# Editing a helical minibinder against a STAS/SEC14 domain

The binder covers a largely hydrophobic, helical surface, edged with charged side chains, on a STAS/SEC14 domain-containing protein from a Flavobacteriia bacterium. All structures and outcomes here are computed predictions, untested by experiment.

Target: MIKEVKSLHTNTLVYELEEFISQYELDIIDKGIETVLKDFDTVNLMLYINVEGENLASFIKAFQLGIKYWDKINKIAYIGDKKKWKTLIAIDNIFTKFKEKYFDIDEIAKAWDWINN

Starting binder: SEEIEMLELIIELFGGMIIVVQDAIAEKEASPENHSRRIREFKRLARRLQRAHAATVRELRAAQ

Folding the sequences together gives this model.
């Protein structure tokens, strides 16, 4: 399930990803990005990661969004349990375009500081 | 084993990502607009994904 969370800044989208994510729910993020881009040149993402498993189709759809918005996404903050990030770290080393950073659940204030600077 | 299953998943992920990037390159090459910088970036990304895919296949082979 993907739920939009209140953001501190109008150019930053905040989503909570819980349990299992379908590829069709990723259209929520696509529409959110399009809305921000009506008023801003770029968008930041803050993603609370609390998923129970990986779904290949959902991951590929998320990657397609990164390709679609290649020049439009500025910073991505991932917030979640660091123990679950091994697969993301292996893939993240291939991406050098996006500014991405991983934060623990108790580091939300640091994530906002990083997003704004 | 759990390591083998994780390596197999990563290989499938890289394969799918390579296809997505190759399709994006084809779309930009077919465009009447000049996308030469973007095409070079995506070709570089595809090569990095292909290298990572090959390295993961070797790691899987070594684990078996």
């Amino acid at each position: 399930m993907i739920k939009e969370v209140k953001s501190l800044h109008t150019n930053t989208l905040v989503y909570e990803l819980e349990e299992f994510i379908s590829q069709y729910e990723l259209d929520i993020i696509d529409k959110g990005i399009e809305t921000v881009l009506k008023d801003f040149d770029t968008v930041n993402l803050m993603l609370y990661i609390n998923v129970e498993g990986e779904n290949l189709a959902s991951f590929i759809k998320a990657f397609q969004l990164g390709i679609k918005y290649w020049d439009k996404i500025n910073k991505i903050a991932y917030i979640g349990d660091k123990k679950k990030w091994k697969t993301l770290i292996a893939i993240d080393n291939i991406f050098t375009k996006f500014k991405e950073k991983y934060f623990d659940i108790d580091e939300i204030a640091k994530a906002w500081d990083w997003i704004n600077n | 084993s759990e390591e083998i299953e994780m390596l197999e998943l990563i290989i499938e992920l890289f394969g799918g990502m390579i296809i997505v990037v190759q399709d994006a390159i084809a779309e930009k090459e077919a465009s009447p607009e000049n996308h030469s910088r973007r095409i070079r970036e995506f070709k570089r990304l595809a090569r990095r994904l292909q290298r990572a895919h090959a390295a993961t296949v070797r790691e899987l082979r070594a684990a078996q």

The binder has 64 residues and meets the target with two helices. Each trial edits the parent, the best binder so far, which stays in place unless a variant scores above it.

## Trial 1

In the binder's first helix, Phe14 rests against target Ile91 and Ile94. What follows from changing phenylalanine 14 to histidine?

Prediction: The edit is neutral. The smaller, more polar ring only grazes target Ile94, suggesting that the original packing contributes little.

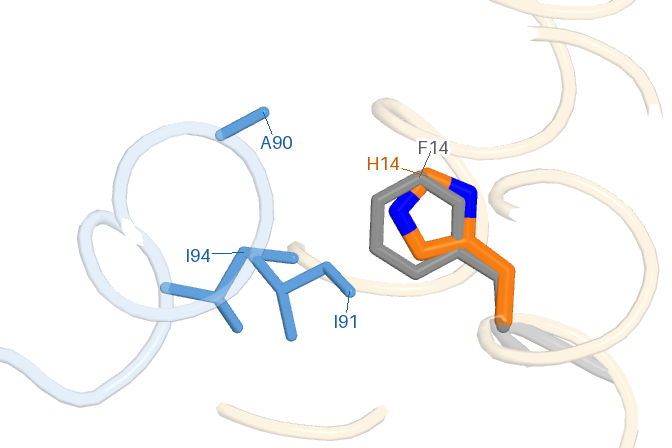
Phenylalanine 14 (old side chain, gray) to histidine (new, orange), with target Ile91 and Ile94 in blue. Dashes in these pictures mark polar contacts in a single prediction; the text counts only contacts that most of the models share.

## Trial 2

Binder Leu13 contacts target Leu56 and Phe59, while binder Val20 contacts target Phe63, Gln64 and Ile67. How does leucine 13 to phenylalanine fare with valine 20 to leucine?

Prediction: The pair scores far below the parent. Phe13 reaches target Ile60, Leu88 and Ile91 but leaves Phe59, as does binder Met17. Leu20 trades target Ile67 for Ile60. Extra bulk at either position may unseat the helix.

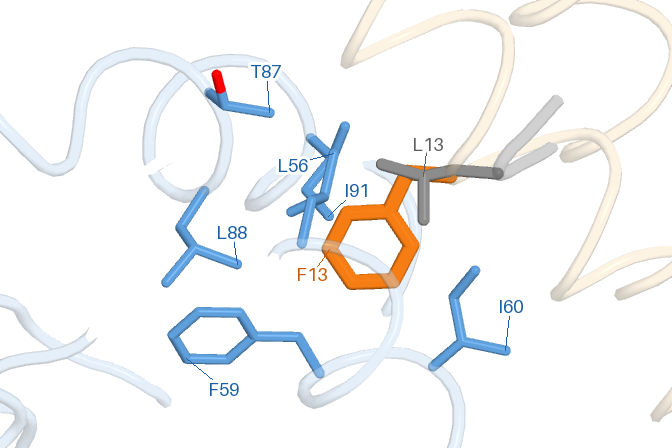
Leucine 13 to phenylalanine, with target Leu56, Phe59, Ile60, Leu88 and Ile91.

## Trial 3

Glu12, in the binder's first helix, brushes target Leu56. What does glutamate 12 to aspartate do?

Prediction: The score is essentially unchanged. Asp12 packs against target Leu56 and keeps the negative charge, so chain length seems unimportant.

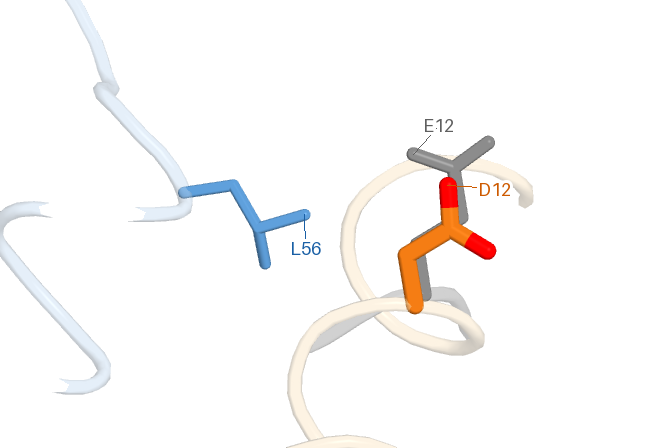
Glutamate 12 to aspartate, beside target Leu56.

## Trial 4

Binder Gly16 skims target Ile60, a turn from binder Val20 on target Phe63, Gln64 and Ile67. What happens with glycine 16 to arginine and valine 20 to arginine?

Prediction: Together they are deleterious. Both arginines meet target Ile60, and position 20 again loses Ile67. Long, charged side chains probably suit this nonpolar patch poorly, though either could be responsible.

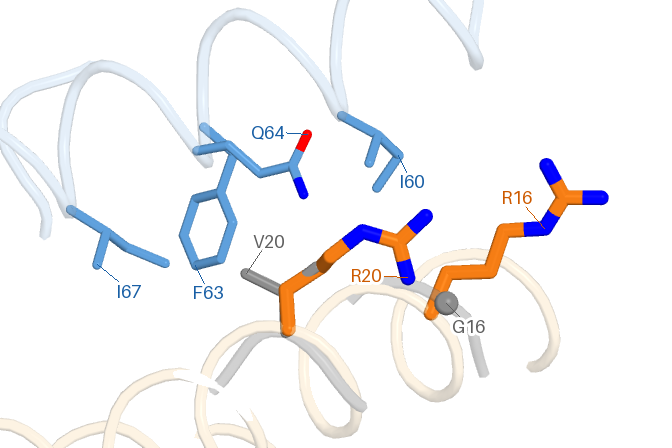
Glycine 16 to arginine and valine 20 to arginine, with target Ile60, Phe63, Gln64 and Ile67.

## Trial 5

Binder Glu12 lies at the edge of target Leu56. In the second helix, Glu41 hydrogen-bonds to target Trp70, near the like-charged Asp71. What comes of glutamate 12 to leucine plus glutamate 41 to arginine?

Prediction: The variant falls far below the parent and cannot be reliably placed on the target. Losing the hydrogen bond may matter, but no contacts are available to explain the drop.

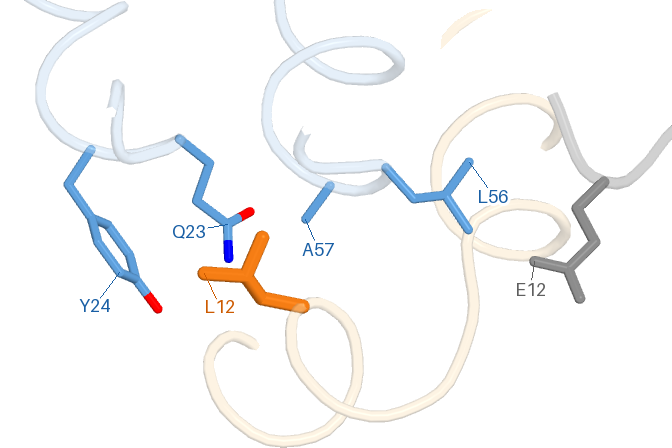
Glutamate 12 to leucine, overlaid on the parent's pose near target Tyr24, Leu56 and Ala57.

## Trial 6

In the binder's second helix, Ser36 has no consistent partner, while Arg38 lies on target Trp70 and forms a salt bridge with Asp71. What is the effect of serine 36 to arginine with arginine 38 to leucine?

Prediction: The pair is beneficial and becomes the parent. Arg36 makes no lasting contact, Leu38 packs on target Trp70, and binder Arg37 takes over the bridge to target Asp71, despite nearby Lys97. This handover may help, but neither edit is tested alone.

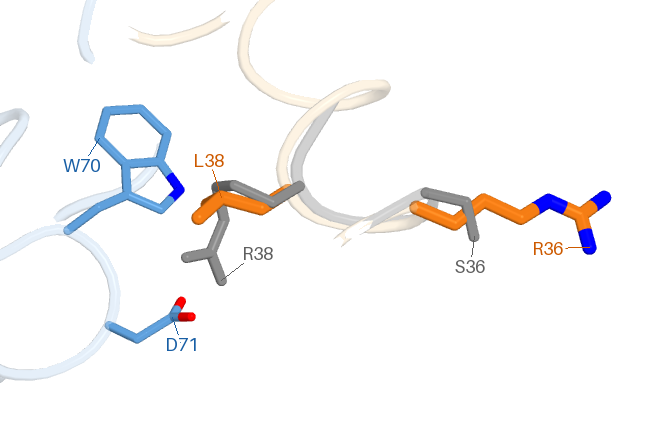
Serine 36 to arginine and arginine 38 to leucine, with target Trp70 and Asp71.

## Trial 7

Binder Glu41 still hydrogen-bonds to target Trp70, and Ala63, near the binder's end, has no regular contact. How do glutamate 41 to tryptophan and alanine 63 to leucine compare with the parent?

Prediction: They score below it. Trp41 packs against target Trp70 and Lys97, while Leu63 finds no steady partner. The hydrogen bond and binder Arg37's salt bridge both disappear, which plausibly outweighs the added packing.

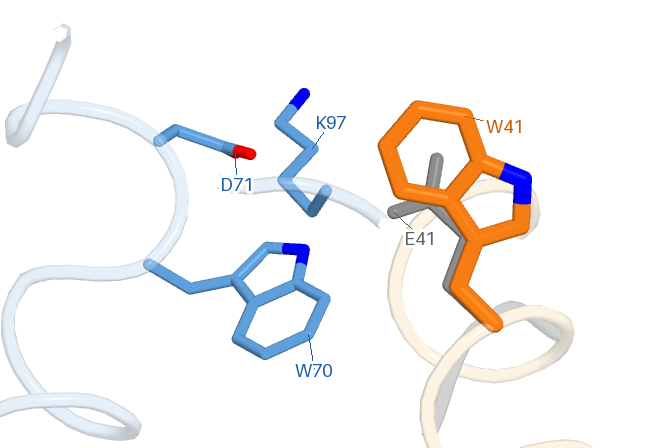
Glutamate 41 to tryptophan, with target Trp70, Asp71 and Lys97.

## Trial 8

Binder Phe14 lies against target Ile91 and Ile94. What about phenylalanine 14 to leucine?

Prediction: The edit is neutral. Like histidine, leucine only skims target Ile94, again implying that this packing is dispensable.

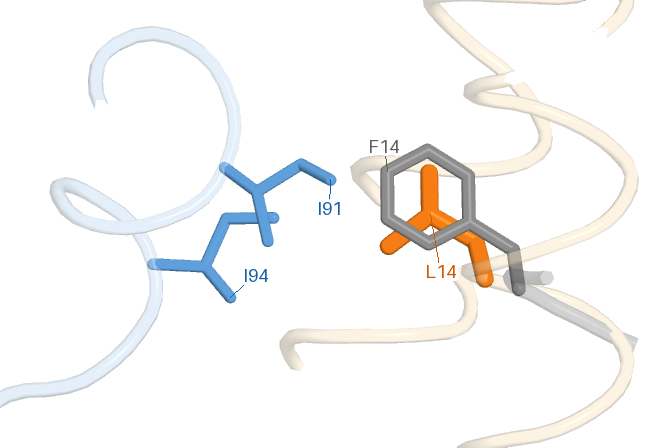
Phenylalanine 14 to leucine, with target Ile91 and Ile94.

## Trial 9

Midway along the binder's first helix, Met17 sits among target Phe59, Phe63 and Phe95. What results from methionine 17 to lysine?

Prediction: This edit is beneficial and is carried forward. Lys17 keeps target Phe59 and Phe63 and forms a salt bridge with Asp92. Lysine probably fits because its hydrocarbon stem packs like methionine while its charged tip finds a partner. Elsewhere, binder Met6 gains target Lys84, and binder Leu9 moves from target Glu54 to Leu56 and Leu88. Binder Phe14 and Leu38 loosen from target Ile94 and Trp70, respectively.

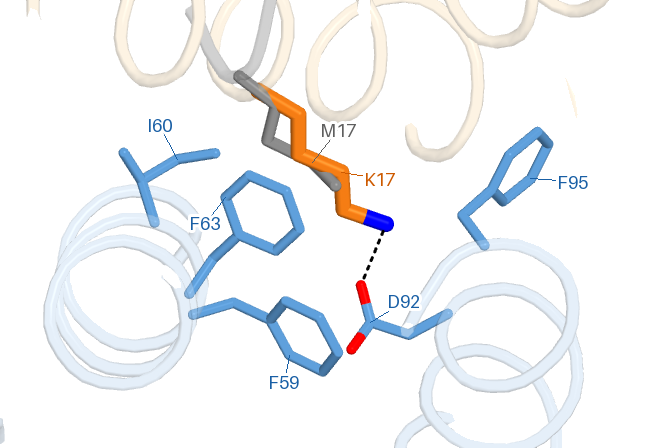
Methionine 17 to lysine, with target Phe59, Phe63, Asp92 and Phe95.

## Trial 10

Binder Phe14 now touches target Ile91 and Phe95. What does phenylalanine 14 to leucine do in this setting?

Prediction: It scores level with the parent. Leu14 retains target Phe95, and binder Leu9 and Leu13 slip off target Leu88 at no evident cost.

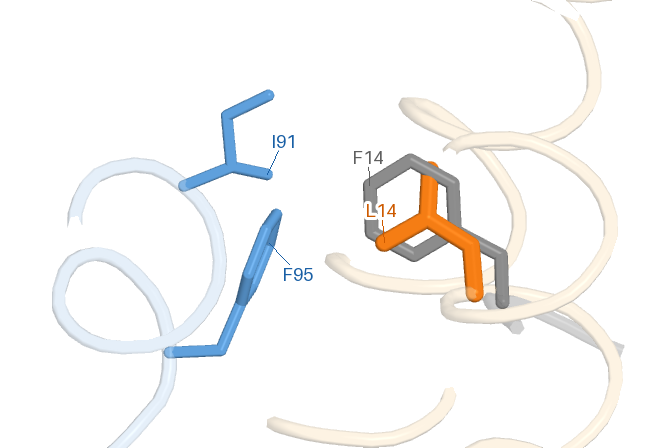
Phenylalanine 14 to leucine, with target Ile91 and Phe95.

## Trial 11

Binder Lys17 pairs with target Asp92, and Leu49, in the second helix, rests on target Phe95. How does lysine 17 to glutamate fare alongside leucine 49 to glutamine?

Prediction: The combination is strongly deleterious, leaving no dependable pose. Glutamate could repel target Asp92, and polar glutamine may cover Phe95 poorly; their effects cannot be separated.

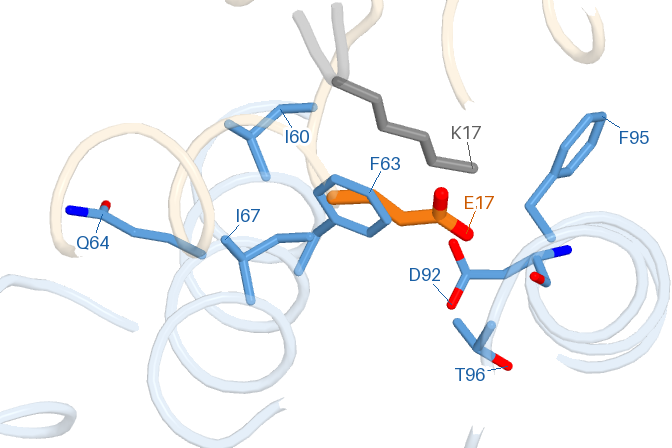
Lysine 17 to glutamate, overlaid on the parent's pose near target Phe63, Asp92 and Phe95.

## Trial 12

Binder Leu9 packs against target Leu56 and Leu88, and binder Arg37 bridges to target Asp71. What follows from leucine 9 to arginine with arginine 37 to lysine?

Prediction: The score drops far below the parent's. Arg9 only brushes target Glu54 and Leu56, and Lys37 holds no bridge despite its charge. Binder Met6 and Leu13 also lose packing, so both ends of the interface appear to loosen.

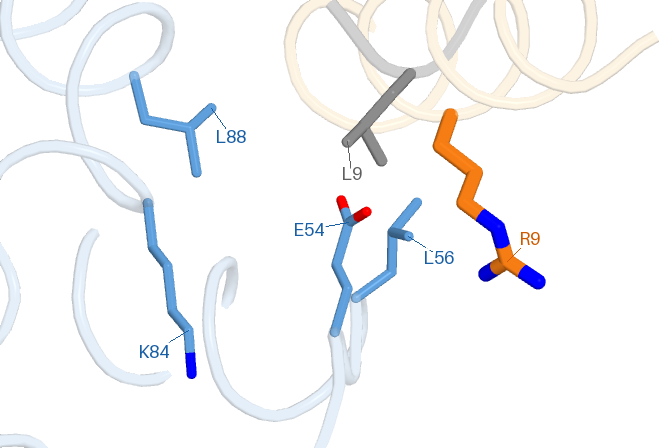
Leucine 9 to arginine, with target Glu54, Leu56, Lys84 and Leu88.

## Trial 13

Binder Leu38 grazes target Trp70 and Asp71. Binder Arg48 hydrogen-bonds to the backbone of target Ile94 and lies on Phe95. What do leucine 38 to isoleucine and arginine 48 to methionine do?

Prediction: The pair is neutral. Ile38 packs on target Trp70, Met48 keeps Phe95, and binder Glu41 gains a salt bridge with target Lys97. The backbone hydrogen bond seems either expendable or compensated.

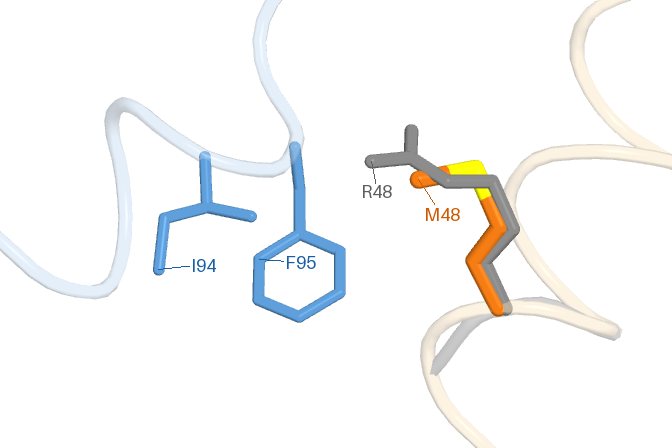
Arginine 48 to methionine, with target Ile94 and Phe95.

## Trial 14

Binder Arg48 and Leu49 both cover target Phe95. What happens with arginine 48 to glutamine and leucine 49 to arginine?

Prediction: The edits are strongly deleterious, and the binder's placement becomes uncertain. Trial 11 also makes position 49 polar and ends similarly, hinting that it needs a hydrophobic side chain, though neither trial isolates it.

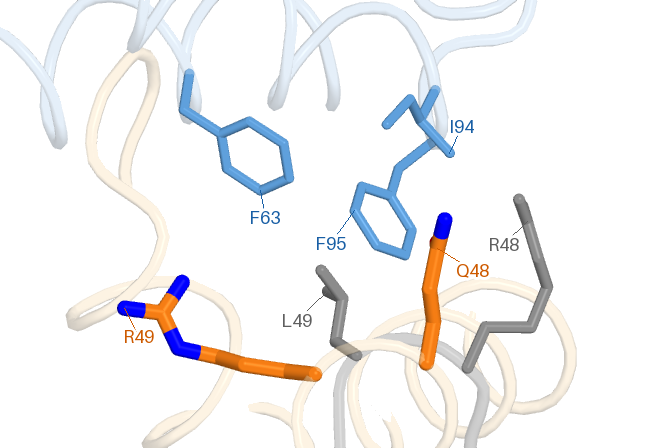
Arginine 48 to glutamine and leucine 49 to arginine, overlaid on the parent's pose near target Ile94 and Phe95.

## Trial 15

Phe42, in the binder's second helix, contacts target Ile67 and Trp70. What is the effect of phenylalanine 42 to tryptophan?

Prediction: The variant roughly matches the parent. Trp42 keeps both partners, so a larger ring apparently fits, although binder Lys17 leaves target Phe59 and binder Val21 leaves target Ile67.

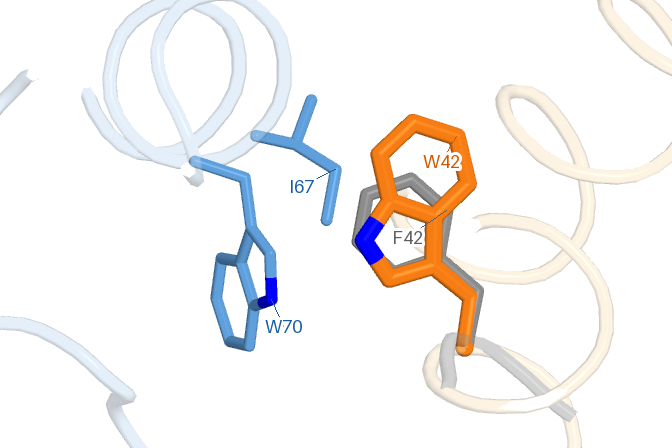
Phenylalanine 42 to tryptophan, with target Ile67 and Trp70.

## Trial 16

Binder Leu9 touches target Leu56 and Leu88, and binder Lys17 touches target Phe59, Phe63 and Asp92. What comes of leucine 9 to tyrosine with lysine 17 to glutamate?

Prediction: The pair scores below the parent. Tyr9 trades target Leu88 for Phe59, and Glu17 keeps only Phe63. The lost salt bridge is a likely cause, but tyrosine's bulk may contribute.

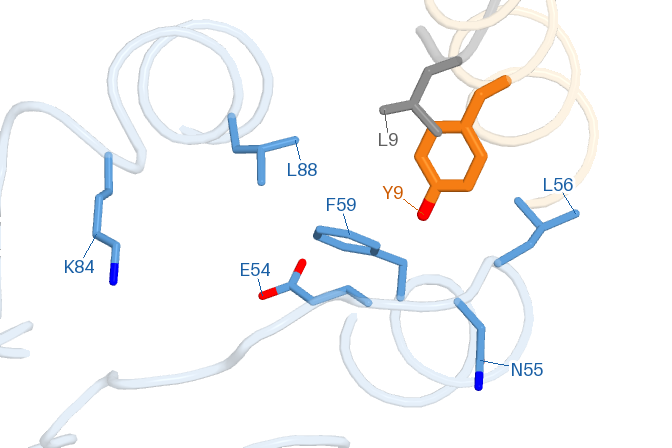
Leucine 9 to tyrosine, with target Leu56, Phe59 and Leu88.

## What the predictions favor

The best design, from trial 9, combines methionine 17 to lysine, serine 36 to arginine and arginine 38 to leucine. It scores far above the start, with a confidently predicted interface.

Final binder: SEEIEMLELIIELFGGKIIVVQDAIAEKEASPENHRRLIREFKRLARRLQRAHAATVRELRAAQ

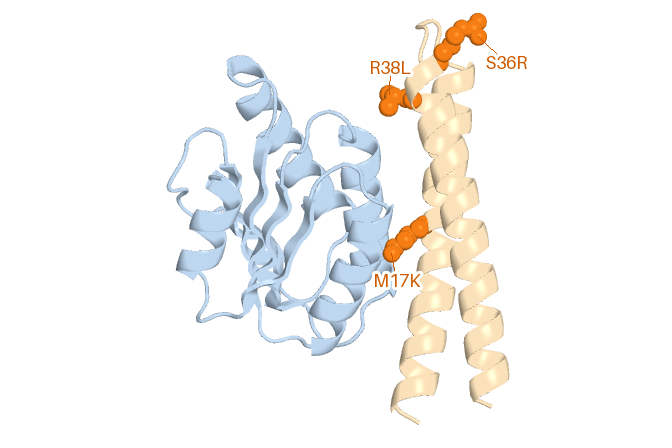
The final complex, with the target pale blue, the binder pale orange and the changed side chains as orange spheres.

The predictions favor moderately sized hydrophobic side chains on the binder's first helix: Leu9 and Leu13 against target Leu56 and Leu88, and Val20 against target Phe63 and Ile67. The best-supported single choice is Lys17, which passes the target's phenylalanines to reach Asp92.

On the second helix, they favor Arg37 facing target Asp71, Glu41 hydrogen-bonding to target Trp70, an aromatic residue at 42, and Leu49 on target Phe95. Binder positions 14, 38 and 48 appear more forgiving.

The changes to avoid, all inferred from paired edits, are extra bulk or charge at binder positions 9, 13 and 20, an acid at 17, replacing Arg37 or Glu41, and a polar side chain at 49.